A minibinder for a tetratricopeptide repeat protein from Bacillus halotolerans

The surface covered by the binder lay mostly along helices near the C-terminal end of the target, a tetratricopeptide repeat protein from Bacillus halotolerans. It mixed leucines and aromatic side chains with charged ones. The binder was a three-helix protein of 75 residues. All structures here were modeled, so every effect on binding is a prediction and none is a measurement.

Target sequence: MKKGLQDAFKIGKKYLIATFHMNLGIVYRSVGQYDLSIQNLMKALQVFQEEKHIFKSKTLFNLFHVLAQKGEMNKALLYFEQGSAIVLRNNDYEYQAKFKLLKGLYFPMKMFL

Starting binder: NVKKLLNEYRKIAYKMYLEIKKNPGNRDGTIEVVRKYLPDLKEIIEKLKEEGGEKAEKLLEIVEERYKEFKEMIQ

The predicted pose of the binder on its target:
Amino acid sequence: MKKGLQDAFKIGKKYLIATFHMNLGIVYRSVGQYDLSIQNLMKALQVFQEEKHIFKSKTLFNLFHVLAQKGEMNKALLYFEQGSAIVLRNNDYEYQAKFKLLKGLYFPMKMFL
Amino acid sequence: NVKKLLNEYRKIAYKMYLEIKKNPGNRDGTIEVVRKYLPDLKEIIEKLKEEGGEKAEKLLEIVEERYKEFKEMIQ
Repeated sequence: MKKGLQDAFKIGKKYLIATFHMNLGIVYRSVGQYDLSIQNLMKALQVFQEEKHIFKSKTLFNLFHVLAQKGEMNKALLYFEQGSAIVLRNNDYEYQAKFKLLKGLYFPMKMFL
Repeated sequence: NVKKLLNEYRKIAYKMYLEIKKNPGNRDGTIEVVRKYLPDLKEIIEKLKEEGGEKAEKLLEIVEERYKEFKEMIQ
């Protein structure tokens, strides 16, 4: 009983720390610190990826965003494909729209033609 | 021309994105933004059909699929 509760608290702290990294990654992107943004988002993704947490798609979206701003379009597209699949399965209309609209902003016409 | 219509599409996409971002976690708010801008997407589709040609058809396919996806989202 006490071991199960201690494990639950450890897991809760792990997710809290990952959420902090995700939010810090978002802040670093907003101030143009793209490498620090990616570093923090990857730390968050590592935790959410293992646990199938609902923040996985949000972390993937922000990785897509920062990589697109940095100009690393091939890497950005990989996270776009992963995140788009998750938000479709989860019926997350907000992030479905965000992924679709953001792709249209950063990927110029010649990538489609 | 097709390049002008692409820029119009991107302007609409940017406006939609900003409006959705203002209300995080609001599913109904996202639906209302999509509903608000569907007519603008339809207008671009109609102009692309008038333009014709290979590049216009490729862009039309993309915008029509996006329009269909958004229309289904709000139904």

In the starting model, the binder's first helix lay against target Leu101, Leu105 and Met109, its second against Tyr93 and Glu94, and its third ran from Tyr93 past Lys100 to Phe112. Each round tested a swap in the binder against the current lead, the best design up to that point.

In the model, Glu69Ala appeared to leave the binder far worse at binding the target. Glu69, in the third helix, had rested against target Lys100 and formed a salt bridge with it. With alanine there, the binder could not be placed reliably, suggesting that the charge pair helped anchor it. The starting design remained the current lead.

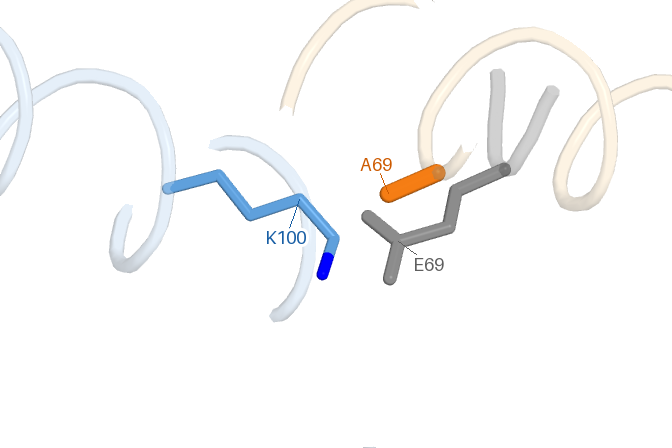
Glu69Ala beside target Lys100, with the old side chain in gray, the new one in orange and target residues in blue. These views use one predicted model apiece and draw its polar contacts as dashes; the text counts only contacts that most of the models share.

Under Lys3Phe, predicted binding was better. Lys3, near the start of the first helix, had made no consistent contact, whereas phenylalanine met target Phe112. Binder Ala13 also gained contact with target Leu105. A nonpolar side chain probably suited this greasy end of the site better than a charged one. The swap entered the current lead.

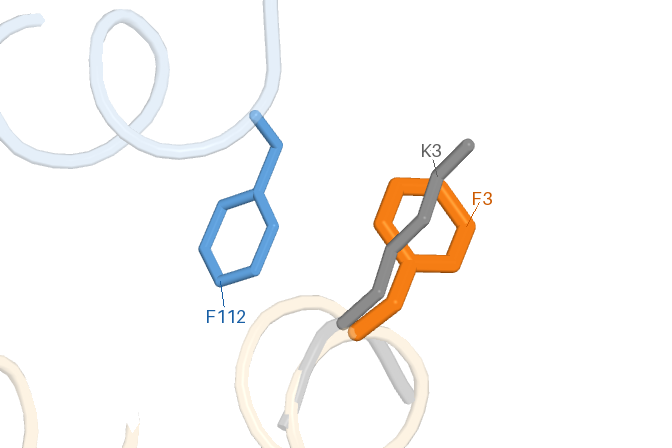
Lys3Phe near target Phe112, with the old binder laid onto the new pose.

The model suggested that Ile62Thr did not affect recognition of the target. In the current lead, this third-helix isoleucine touched target Pro108. The smaller, more polar threonine touched Met111 instead, and binder Phe3 lost its contact with Phe112. Neither contact seemed indispensable, and Ile62 stayed.

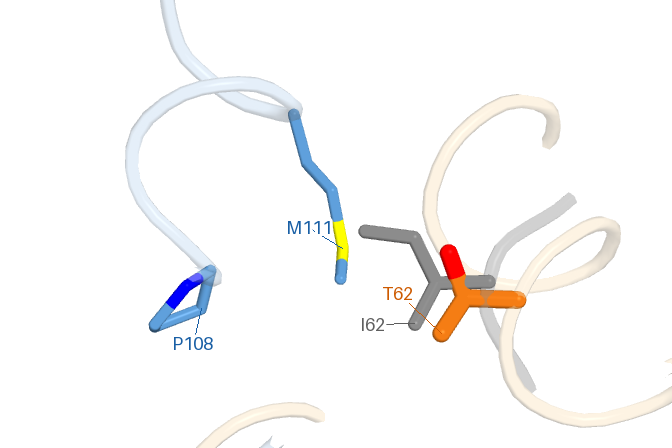
Ile62Thr with target Pro108 and Met111.

In the modeled complex, the Arg66Pro variant bound far more favorably than the current lead. Arg66, in the third helix, had lain against target Lys100 and hydrogen-bonded to its backbone. Proline kept the contact without the hydrogen bond, and binder Leu59 reached target Pro108. Removing a positive charge beside Lys100 may have helped, but proline usually strains a helix, and the contacts did not explain so large a gain. Pro66 was carried forward.

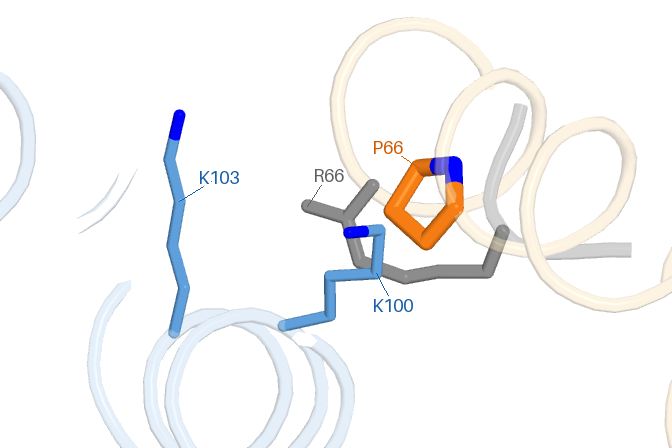
Arg66Pro with target Lys100 and Lys103.

Arg10Trp was a probable impairment of binding, and a large one. Arg10, in the first helix, had touched target Leu105 and Met109 and donated a hydrogen bond to the Leu105 backbone. Tryptophan touched the same residues but lost that bond. Elsewhere, binder Ile62 reached target Met111 and binder Glu65 formed a salt bridge with Lys100, evidently without compensating. The missing bond or the ring's bulk may have been responsible, and Arg10 was retained.

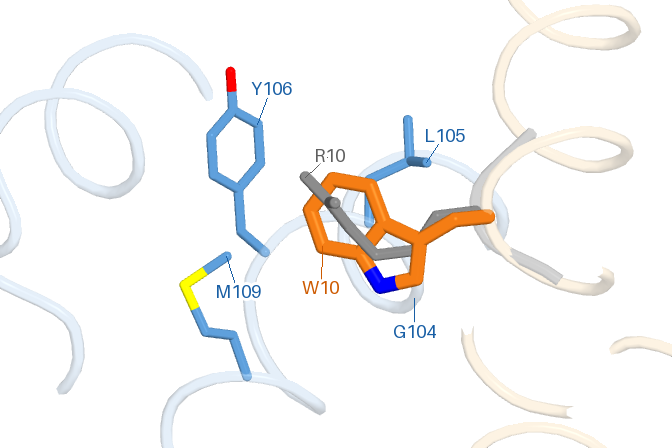
Arg10Trp with target Gly104, Leu105, Tyr106 and Met109.

Evaluating Leu6Met suggested unchanged binding. Both side chains reached from the first helix to target Pro108 and Phe112, although the variant lost the contact between binder Ala13 and target Leu105. Either nonpolar residue seemed able to cover this patch, and the current lead kept leucine.

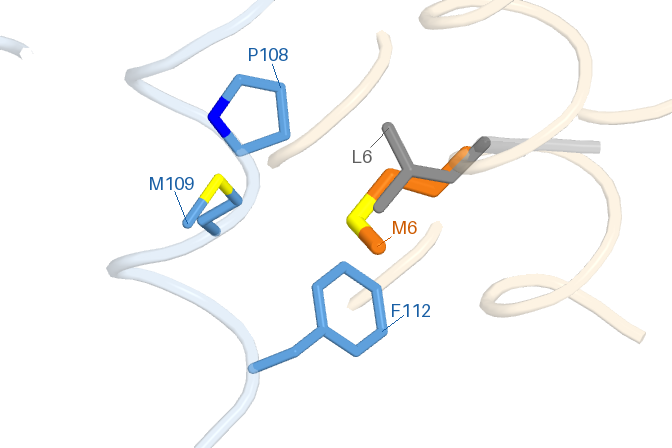
Leu6Met with target Pro108, Met109 and Phe112.

Ala13Asn appeared, in the model, to make the binder better at binding the target. Alanine in the middle of the first helix had touched target Leu105, while asparagine met Leu101 and Gly104. Binder Ile62 gained contact with Met111, and Pro66 lost contact with Lys100. No new hydrogen bond appeared, so the longer side chain may simply have filled space beside the glycine. Asn13 joined Phe3 and Pro66 in the current lead.

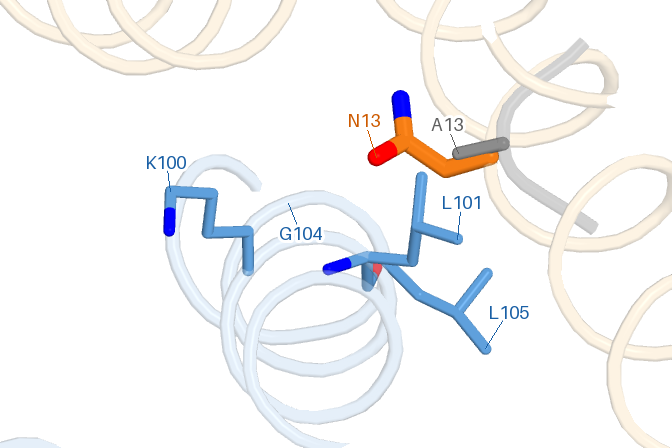
Ala13Asn with target Lys100, Leu101, Gly104 and Leu105.

With Met16Ala, computed binding was unaffected. Even alanine at this first-helix position still touched target Leu101, so methionine's extra length apparently added little. Binder Ile62 gained contact with target Phe107, while binder Thr30 lost contact with Tyr93. The swap was not kept.

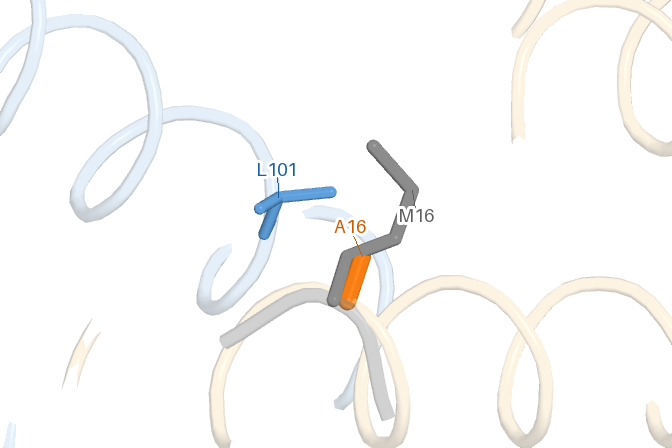
Met16Ala beside target Leu101.

The model indicated that Ile62Leu made no real difference to recognition. Leucine covered target Pro108 and Met111 as isoleucine had, and binder Pro66 regained contact with Lys100. Like the earlier threonine, it pointed to a position tolerant of changes in shape. The current lead stood.

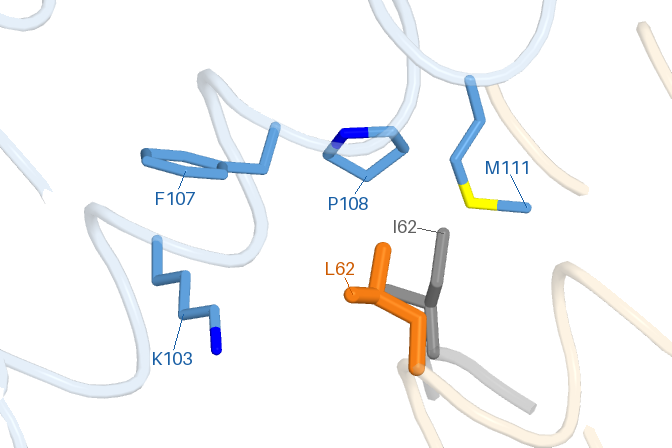
Ile62Leu with target Lys103, Phe107, Pro108 and Met111.

The Ile31Leu variant was predicted to bind about as favorably as the current lead. Both isomers reached from the second helix to target Tyr93. That tyrosine lost its hydrogen bond with binder Arg27 and its contact with binder Thr30, suggesting that those details carried little weight. Ile31 remained.

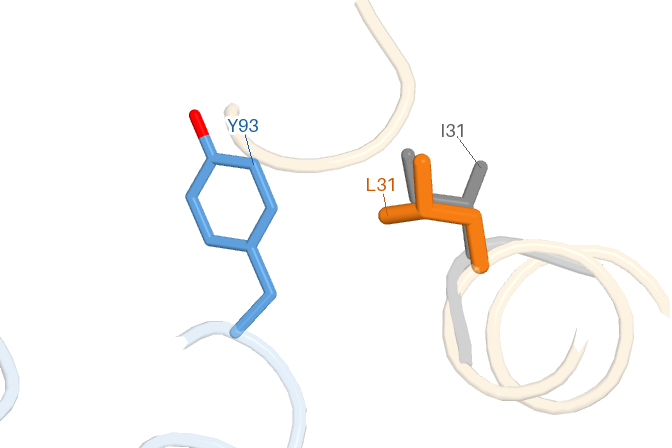
Ile31Leu beside target Tyr93.

Tyr14Phe was probably a wash for binding. The ring at this first-helix position lay against target Leu105 with or without its hydroxyl, as would be expected of a mainly hydrophobic contact. The current lead kept tyrosine.

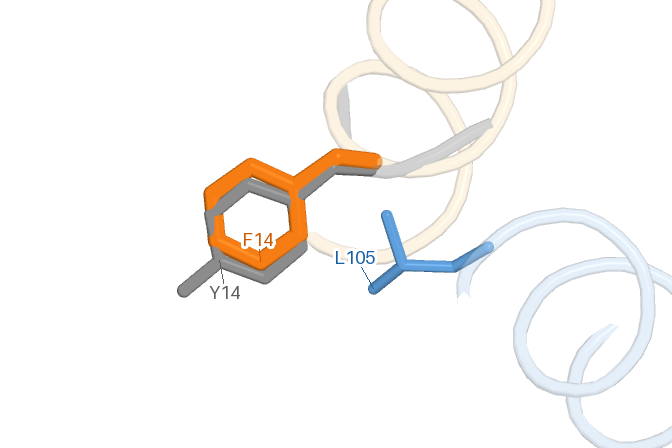
Tyr14Phe beside target Leu105.

Computation on Arg27Gln suggested essentially unchanged binding. Arg27, in the second helix, had touched and hydrogen-bonded to target Tyr93. Glutamine instead touched and hydrogen-bonded to Asp92, and also bonded to the backbone of Tyr93 and Glu94. This richer polar network may have been no more than an even trade, since exposed polar groups give up water to pair with each other. Arg27 stayed.

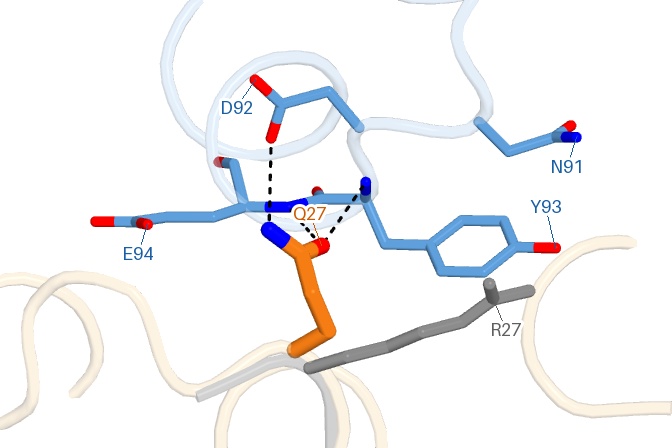
Arg27Gln with target Asn91, Asp92, Tyr93 and Glu94.

In the model, Tyr14Trp appeared to leave the binder no better or worse at binding. The larger ring met target Leu105, just as tyrosine had, and found no new partner. Any of these aromatic residues seemed adequate here, and the current lead was unchanged.

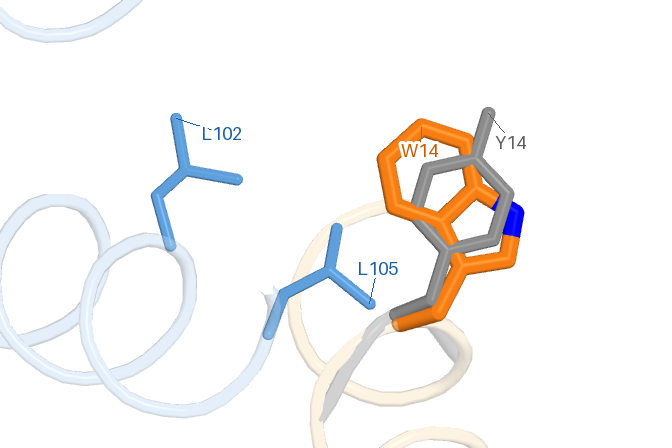
Tyr14Trp with target Leu102 and Leu105.

Under Phe3Met, predicted binding stayed about the same. Phenylalanine had rested against target Phe112, whereas methionine only grazed Met109 and Phe112. The earlier gain at this position may therefore have owed more to replacing lysine with something nonpolar than to a specific meeting of rings. Phe3 was retained.

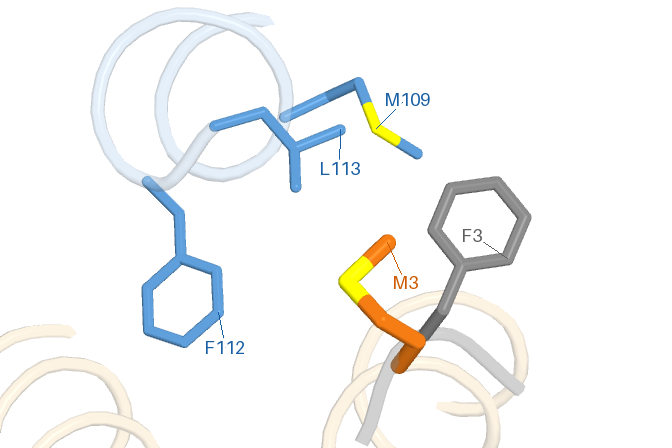
Phe3Met with target Met109, Phe112 and Leu113.

The model suggested that Glu69Lys severely hindered recognition of the target. The salt bridge with target Lys100 vanished and the binder took a different pose, in which the new lysine only brushed target Leu24 and Tyr28. Repulsion may have contributed, but neutral alanine had also fared very poorly, so loss of the acidic partner was the likelier common cause. Glu69 remained.

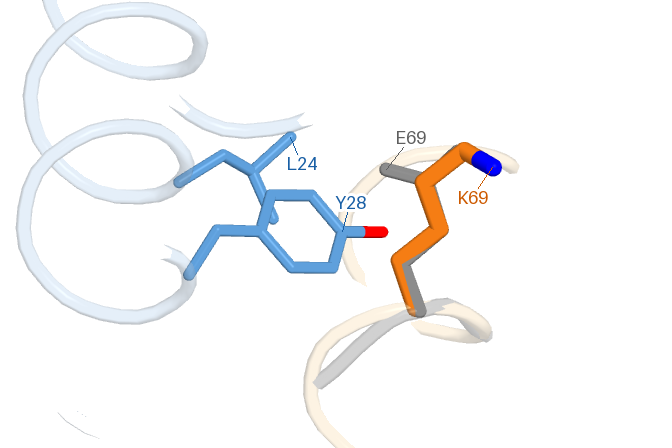
Glu69Lys with target Leu24 and Tyr28, with the old binder laid onto the new pose.

In the modeled complex, the Gly25Lys variant bound less favorably than the current lead. Gly25, in the loop between the first two helices, had made a backbone hydrogen bond to target Glu94. Lysine touched Glu94 but lost that bond and formed no salt bridge. Binder Ile62 reached target Phe107, and binder Lys21 no longer sat near the like charge of target Arg29, yet neither change made up the loss. Glycine may have allowed the loop shape needed for the bond, and it was kept.

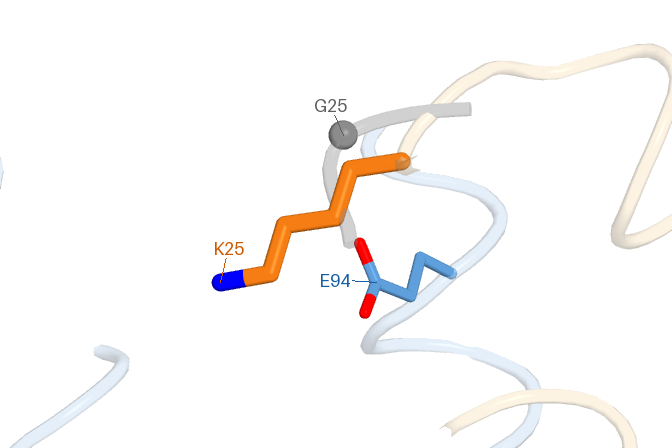
Gly25Lys beside target Glu94.

Phe70Tyr probably impaired binding. Phe70, in the third helix, had nestled against target Ala97, Lys100 and Leu101. Tyrosine kept Ala97 and Lys100 but lost Leu101, and binder Lys21 again moved away from target Arg29. The hydroxyl may have been awkward in this largely nonpolar spot, shifting the ring off the leucine. The swap was set aside.

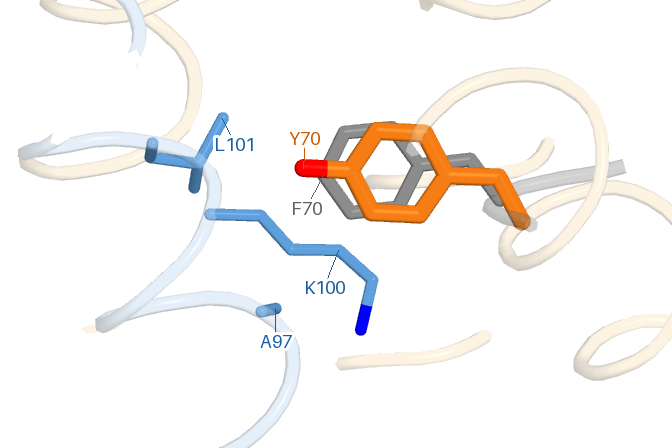
Phe70Tyr with target Ala97, Lys100 and Leu101.

The best design overall carried Lys3Phe, Ala13Asn and Arg66Pro. It was predicted to bind far better than the starting binder, with a confidently modeled interface.

Final binder: NVFKLLNEYRKINYKMYLEIKKNPGNRDGTIEVVRKYLPDLKEIIEKLKEEGGEKAEKLLEIVEEPYKEFKEMIQ

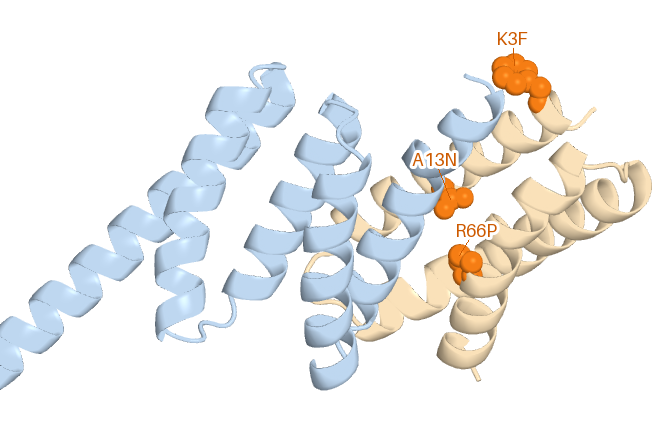
The whole final complex, with the target in pale blue, the binder in pale orange and the side chains that differ from the start as orange spheres.

For this target, the predictions most strongly favored keeping binder Glu69 paired with target Lys100, and Arg10 against target Leu105, where it could bond to the backbone. They also favored Gly25 beside target Glu94 and a plain phenylalanine at binder position 70 against Ala97, Lys100 and Leu101. The modeled gains came from a nonpolar residue at binder position 3 near target Phe112, asparagine at 13 beside Leu101 and Gly104, and proline in place of arginine at 66. Proline was the only replacement tried there, so its benefit could not be separated from the removal of arginine.

Binder positions 6, 14, 16, 27, 31 and 62 tolerated the alternatives tried, with no clear predicted gain: nonpolar side chains served at 6, 16 and 31, aromatic ones at 14, arginine or glutamine at 27, and isoleucine, leucine or threonine at 62. Binder Tyr17, which lay against target Phe61, Lys98, Leu101 and Leu102, looked central but was never varied. The predictions argued against removing or reversing the negative charge at binder position 69, and against tryptophan at 10, lysine at 25 and an added hydroxyl at 70.